Mutating a nanobody against transcription elongation factor 1 homolog

The target is transcription elongation factor 1 homolog from Microsporidia.

Target sequence: MGRKKVRRAKIKKPRTILPLEKRFACPKCNQDSVVQCKVIKHQSKGYAICTVCQAQFRCEANNLTNPIDIYSEWIDECNK

Starting nanobody, numbered sequentially along the chain: EVQLVESGGGLVQAGGSLRLSCVASGIISSDSSMAWYRQPPGNERDWVATIWIEMEVYADSVKGRFTVSRDNAKNTLYLQMNSLEPEDTATYYCWDYDRDIWGQGTLVTVSS

Predicted structure:
């Protein structure tokens, strides 16, 4: 059973200020800035892939989903 | 049993273009992830691009110049390479993630 730690309050930024595709750390190989995420709206799916170890994750998405939401779901799945 | 065969490699001048093909001998799921890797002479095999369904991701060194695509009816993976540079010289391999199988490779040489 995964349990999340209490977190400090986050500073939230508007998503429209991210100028380039955001990259994330891979939860499988632990390399920084190697995961790319994409939302495919007409399929209502989100996709993530590590460009180093090729680990892959897929989840449901909607028209409000952003790449970081997909990554967060992958991290949550890995912490189960 | 699935086999992958790459083709389309050759000698090209810098700034030129090539299109590589990778034909699978068996049925590949439209849901499978496929990738291109390259091995420069005397170096390790480097990832180039991956296509998974409609998701396409590229190594920084080729982004904007290379395009990966797939024709499921022909069981064929493509790599369109534009604005080629001498640093792109390598043997190019296709890879099926789900089956962990590789093609034999096709050599691309880019002369200055």
């Amino acid at each position: 059973m995964g349990r999340k730690k209490v977190r400090r309050a986050k500073i939230k930024k508007p998503r429209t200020i991210l100028p380039l595709e955001k990259r994330f750390a891979c939860p499988k190989c632990n390399q920084d800035s190697v995961v790319q995420c994409k939302v495919i709206k007409h399929q209502s799916k989100g996709y993530a892939i590590c460009t180093v170890c090729q680990a892959q994750f897929r989840c449901e998405a909607n028209n409000l989903t952003n790449p970081i939401d997909i990554y967060s779901e992958w991290i949550d799945e890995c912490n189960k | 049993e699935v086999q992958l065969v790459e083709s389309g490699g050759g000698l090209v001048q810098a700034g030129g273009s090539l299109r590589l093909s990778c034909v699978a001998s068996g049925i590949i799921s439209s849901d499978s992830s496929m990738a291109w890797y390259r091995q420069p002479p005397g170096n390790e095999r480097d990832w180039v691009a991956t296509i998974w369904i409609e998701m396409e991701v590229y190594a920084d060194s080729v982004k904007g110049r290379f395009t990966v695509s797939r024709d499921n009816a022909k069981n064929t993976l493509y790599l369109q390479m534009n604005s080629l540079e001498p640093e792109d010289t390598a043997t190019y391999y296709c890879w099926d993630y789900d089956r962990d199988i590789w093609g034999q490779g096709t050599l691309v040489t880019v002369s200055s």

All structures and outcomes here come from computer prediction, not laboratory measurement.

Q: The nanobody's Tyr97, in CDR3, rests against target Gln54 and Gln56. What does Tyr97Asp do?

A: Predicted affinity is about unchanged, and the starting nanobody remains the working design. The mutant docks differently, with Asp97 forming a salt bridge to target Lys38, which may offset the lost ring.

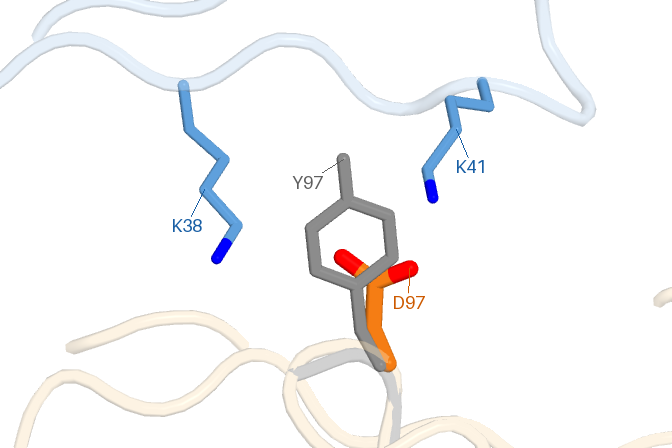
Tyr97Asp near target Lys38 and Lys41, with the old side chain gray (overlaid on the new pose), the new one orange and target residues blue. Only one of the repeated predictions is pictured each time, with dashes for its possible hydrogen bonds; only those that persist from model to model count as bonds in the text.

Q: Ser33, in CDR1, hydrogen-bonds to target Gln56. How does Ser33Ile fare?

A: It scores about level with the working design and is not kept. Isoleucine cannot make that bond, and it meets target Lys38 and Ile40 in a different pose.

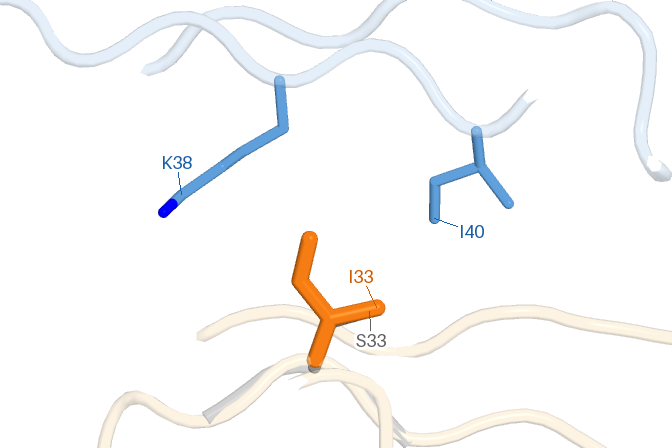
Ser33Ile near target Lys38 and Ile40, with the old binder overlaid on the new pose.

Q: What if Ser33Leu replaces that same partner of target Gln56?

A: Computed binding goes down. The mutant cannot be placed reliably, so contacts do not explain why leucine and isoleucine differ.

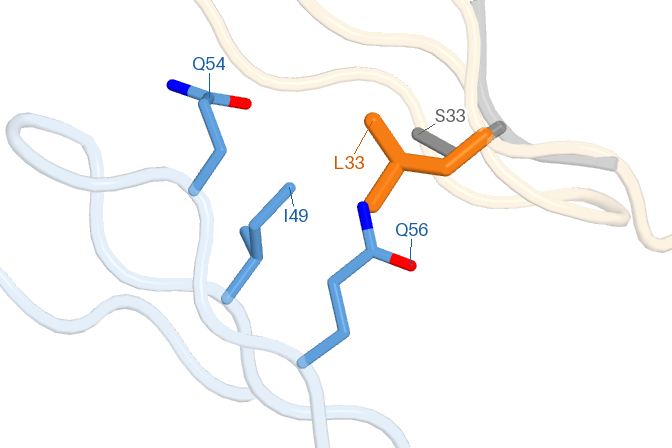
Ser33Leu overlaid on the earlier pose, near target Ile49, Gln54 and Gln56.

Q: Thr50, in CDR2, touches target Ile49 and hydrogen-bonds to target Gln54. What happens when it changes along with two partners of target Gln56, in Ser33Asp+Thr50Lys+Tyr97His?

A: The mutant is predicted to bind worse. Its placement is uncertain, and no one mutation can be blamed.

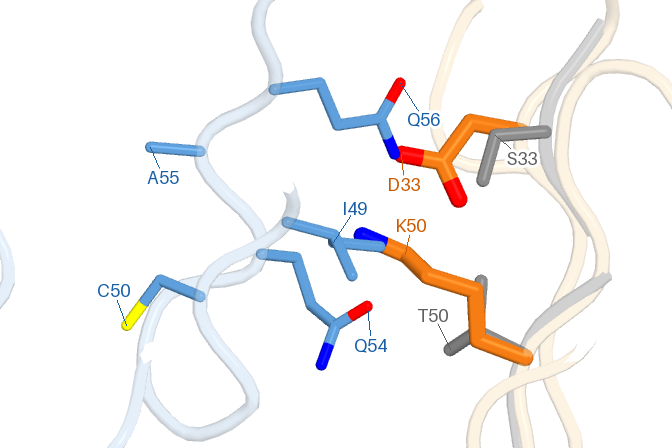
Thr50Lys and Ser33Asp overlaid on the earlier pose, near target Ile49, Gln54 and Gln56.

Q: What does Thr50Ala do on its own, beside target Ile49 and Gln54?

A: Predicted affinity decreases, and no dependable pose emerges. Alanine lacks threonine's hydroxyl and branch, so the hydrogen bond, the packing or both probably matter.

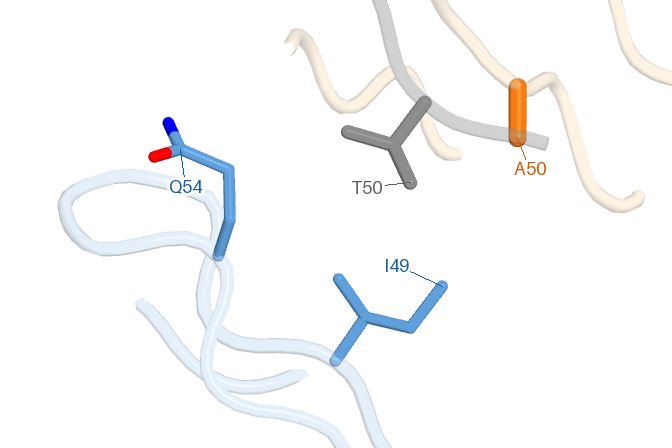
Thr50Ala with target Ile49 and Gln54.

Q: How does Tyr97Arg, replacing the ring against target Gln54 and Gln56, compare?

A: It is predicted to bind far better and becomes the working design. Arg97 keeps both contacts and adds a hydrogen bond to the backbone of target Gln54. Its long, flexible chain probably lets it pack while bringing a donor to that backbone.

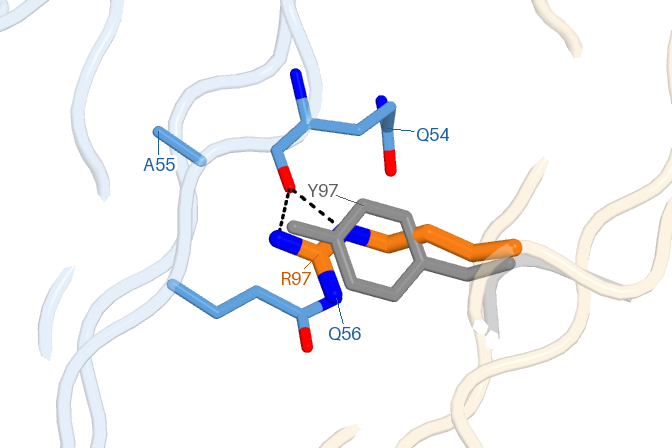
Tyr97Arg with target Gln54, Ala55 and Gln56.

Q: In CDR2, Trp52 now lies against target Tyr47, Ile49, Gln56, Phe57 and Arg58. Binder Ile53 touches target Tyr47 and Arg58, and binder Val57 touches target Gln36 and Ile49. What follows from Trp52Tyr+Ile53Val+Val57Phe?

A: The mutant comes out ahead in the prediction, and all three mutations are kept. Tyr52 and Val53 retain most of the old contacts, while the binder's Phe57 also reaches target Lys38, Tyr47 and Ala48. The backbone of binder Glu56 gains a hydrogen bond to target Lys38, although binder Glu54 loses one to target His42. The new ring may fill the surface better, but its share of the gain is not isolated here.

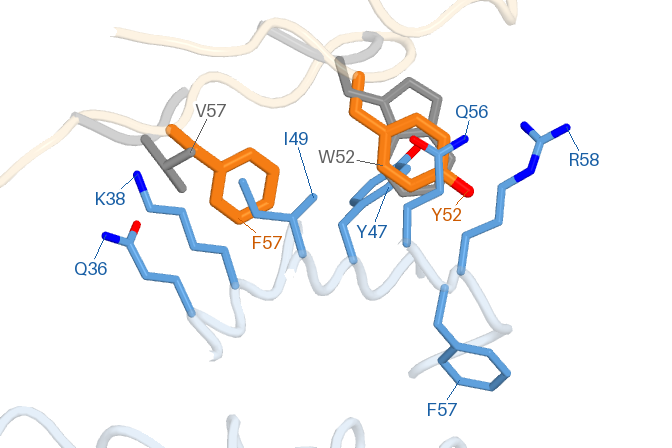
Trp52Tyr and Val57Phe with target Gln36, Lys38, Tyr47, Ile49 and Arg58.

Q: Binder Thr50 still touches target Ile49 and bonds to target Gln54. What about Thr50Glu?

A: It scores below the working design. The pose shifts, Glu50 hydrogen-bonds to target Tyr47 instead, and the salt bridge from binder Asp31 to target Arg58 disappears. A longer, charged side chain seems to fit this spot poorly.

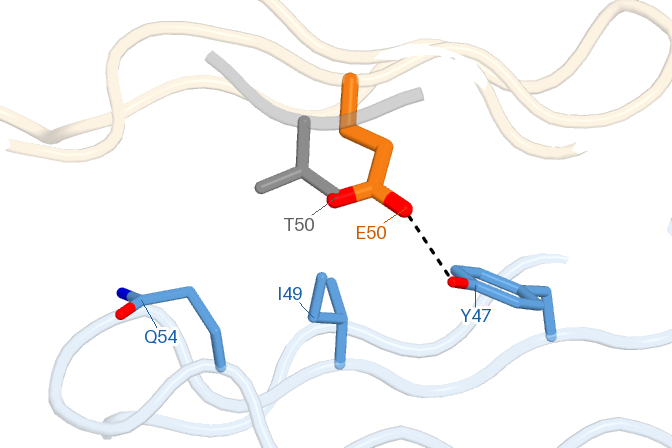
Thr50Glu with target Tyr47, Ile49 and Gln54.

Q: Asp31 in CDR1 pairs with target Arg58, and Trp95 in CDR3 touches target Gln54. Binder Phe57 covers target Gln36, Lys38, Tyr47, Ala48 and Ile49. How does Asp31Tyr+Phe57Met+Trp95Ser fare?

A: Computed binding goes down sharply, with no trustworthy pose. Losing a charge and two aromatic side chains could explain this, but their effects cannot be separated.

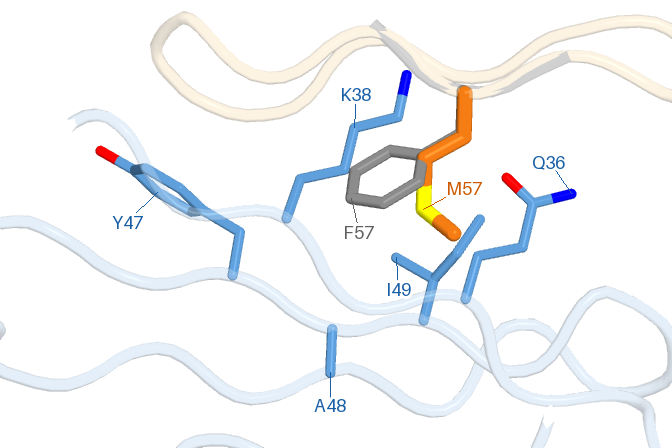
Phe57Met overlaid on the earlier pose, near target Gln36, Lys38, Tyr47 and Ile49.

Q: Glu54, in CDR2, leans on target Ile40 and Tyr47. What does Glu54Arg do?

A: Predicted affinity decreases greatly. In a shifted pose, Arg54 only grazes target Ile40 and Gln43, and binder Asp31, Ser33 and Thr50 lose their original polar partners. Positive charge may be unwelcome near the target's lysines.

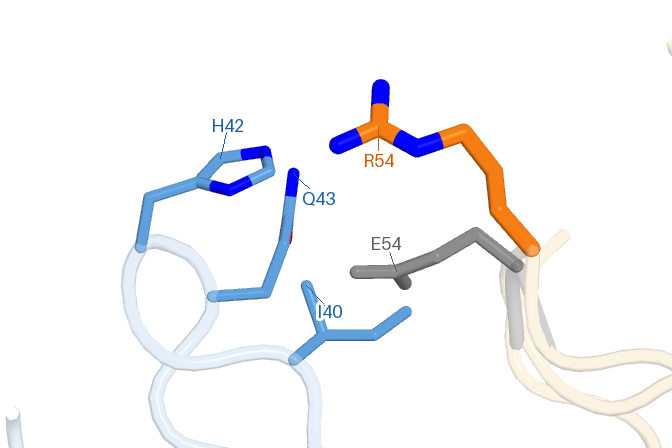
Glu54Arg near target Ile40, His42 and Gln43, with the old binder overlaid on the new pose.

Q: Binder Tyr52 sits against target Tyr47, Gln56, Phe57 and Arg58. How does Tyr52Asp compare?

A: It comes out far behind in the prediction. Asp52 packs only against target Tyr47 and forms a salt bridge with target Arg58, while binder Asp31 loses its own. Trading one bridge for another apparently cannot repay the loss of the ring.

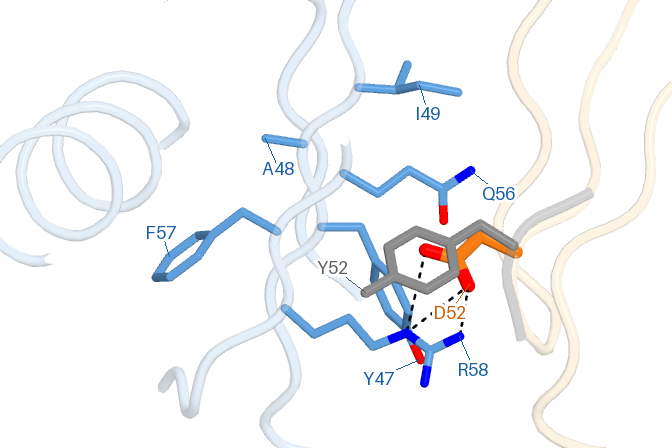
Tyr52Asp with target Tyr47, Gln56, Phe57 and Arg58.

Q: Binder Arg97 now touches and hydrogen-bonds to both target Gln54 and Gln56. What happens with the reversal Arg97Tyr?

A: The mutant is predicted to bind far worse. Tyr97 touches target Gln56 and Arg58 but makes neither hydrogen bond, supporting the idea that arginine's donors matter.

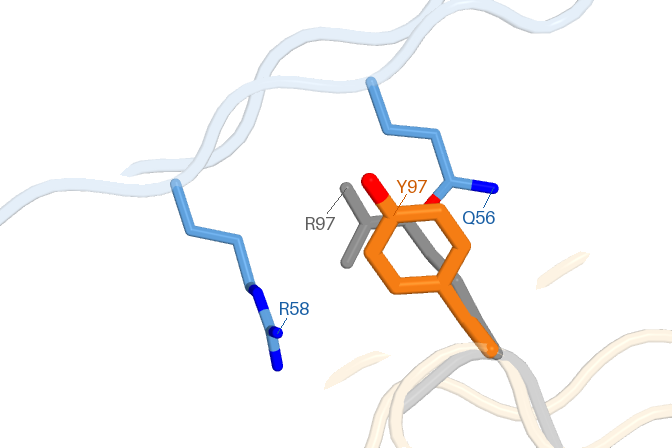
Arg97Tyr near target Gln56 and Arg58, with the old binder overlaid on the new pose.

Q: Binder Val53 contacts target Tyr47 and Arg58. What does Val53Lys do?

A: It scores far below the working design. Lys53 still touches target Tyr47 but puts a positive charge beside target Arg58, whose salt bridge to binder Asp31 is lost. Repulsion is the likely cause.

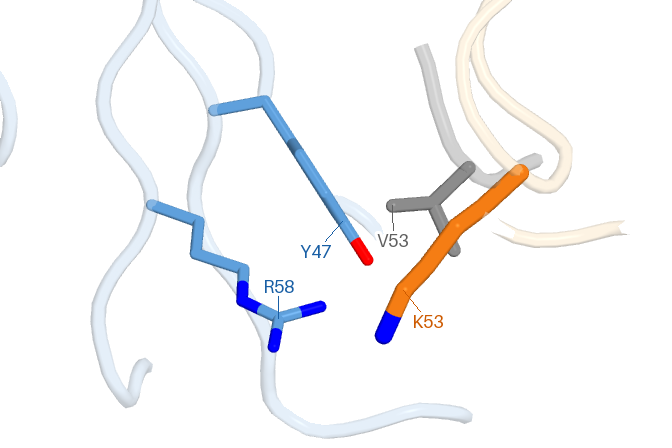
Val53Lys with target Tyr47 and Arg58.

Q: Binder Thr50 bonds to target Gln54, binder Phe57 covers the patch around target Ile49, and Asp98 in CDR3 just brushes target Gln56. What about Thr50Gln+Phe57Pro+Asp98Val?

A: Predicted affinity decreases steeply, and the docking is uncertain. Lengthening residue 50 and removing the ring at 57 are plausible causes, though neither is isolated.

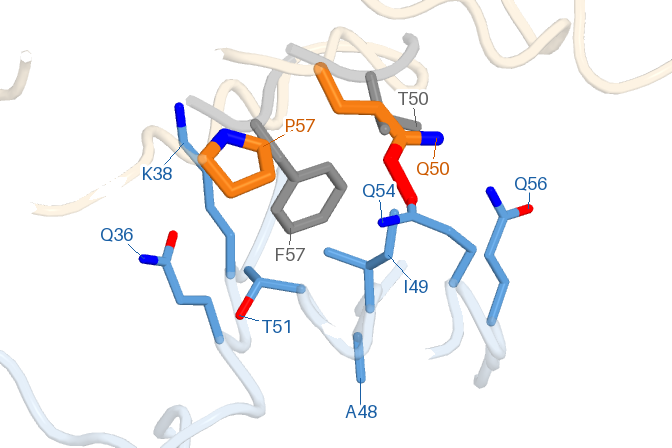
Phe57Pro and Thr50Gln with target Gln36, Lys38, Ile49 and Gln54.

Q: Binder Phe57 spans target Gln36, Lys38, Tyr47, Ala48 and Ile49. How does Phe57Leu alone fare?

A: Computed binding goes down a long way. Leu57 reaches only target Gln36 and Ile49, as valine did. Hydrophobicity alone seems insufficient without the ring's breadth.

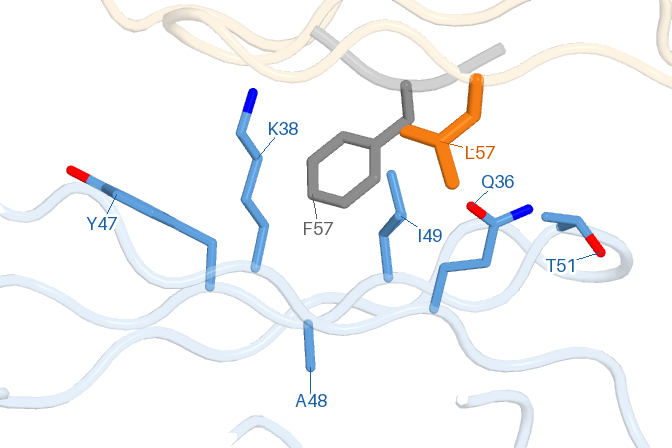
Phe57Leu with target Gln36, Lys38, Tyr47, Ala48 and Ile49.

Q: Glu56, in CDR2, hydrogen-bonds through its backbone to target Lys38. What does Glu56Pro do?

A: Predicted affinity increases, and this mutant becomes the working design. Pro56 keeps the backbone bond, and binder Tyr52 gains contact with target Ile49. Proline may stiffen the loop in a useful shape, though the contacts alone do not establish this.

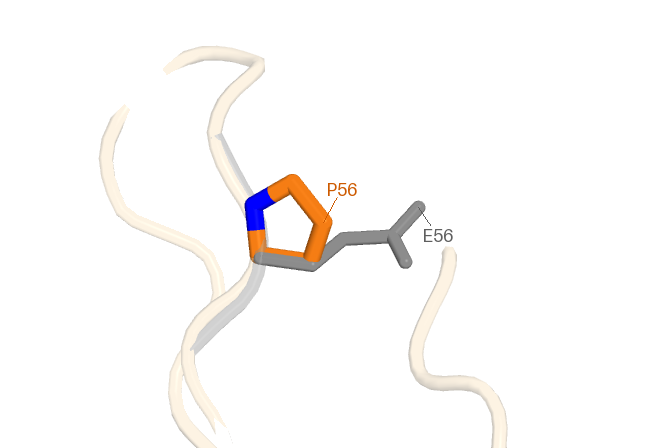
Glu56Pro, with no target residue close enough to be drawn.

Q: Binder Val53 touches target Tyr47 and Arg58, binder Phe57 covers the patch around target Ile49, and the backbone of Tyr58 in CDR2 bonds to target Gln36. How does Val53Leu+Phe57Met+Tyr58Arg compare?

A: It comes out far behind in the prediction and has no reliable pose. This fits the other losses of the ring at 57, but the two accompanying mutations may contribute.

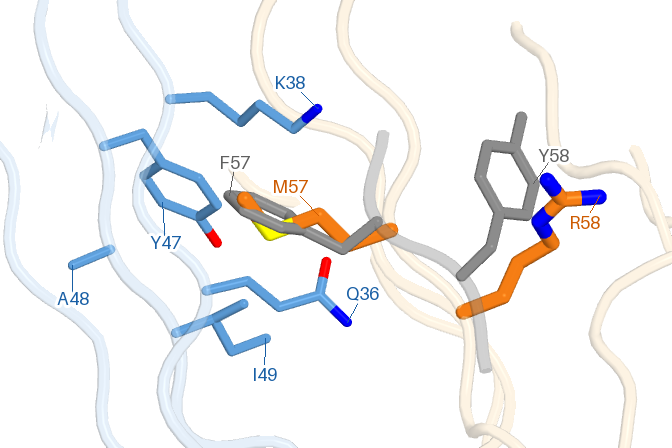
Phe57Met and Tyr58Arg overlaid on the earlier pose, near target Gln36, Lys38, Tyr47 and Ile49.

The best design overall carries Trp52Tyr+Ile53Val+Glu56Pro+Val57Phe+Tyr97Arg. It is predicted to bind far better than the start, with a confidently modelled interface.

Final sequence: EVQLVESGGGLVQAGGSLRLSCVASGIISSDSSMAWYRQPPGNERDWVATIYVEMPFYADSVKGRFTVSRDNAKNTLYLQMNSLEPEDTATYYCWDRDRDIWGQGTLVTVSS

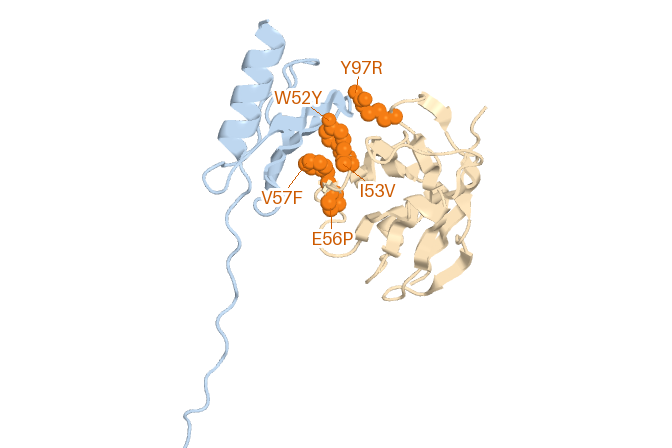
The whole final complex, with the target pale blue, the binder pale orange and the mutated side chains as orange spheres.

The predictions favor a binder that covers the target's strands with CDR2 aromatics: phenylalanine at 57 over target Gln36, Lys38 and Tyr47 to Ile49, and a ring at 52 against target Tyr47 and Gln56 to Arg58. They also favor arginine at 97, bonding to the backbone of target Gln54, and proline at 56.

Around these, the favored binder keeps small hydrogen-bonding residues at 33 and 50 for target Gln56 and Gln54, a compact hydrophobic residue at 53, and glutamate at 54. Its Asp31 pairs with target Arg58, a bridge lost in several poorer mutants but never tested alone. The predictions argue against positive charge at binder 53 or 54, shrinking or lengthening Thr50, and giving up either CDR2 ring at 52 or 57.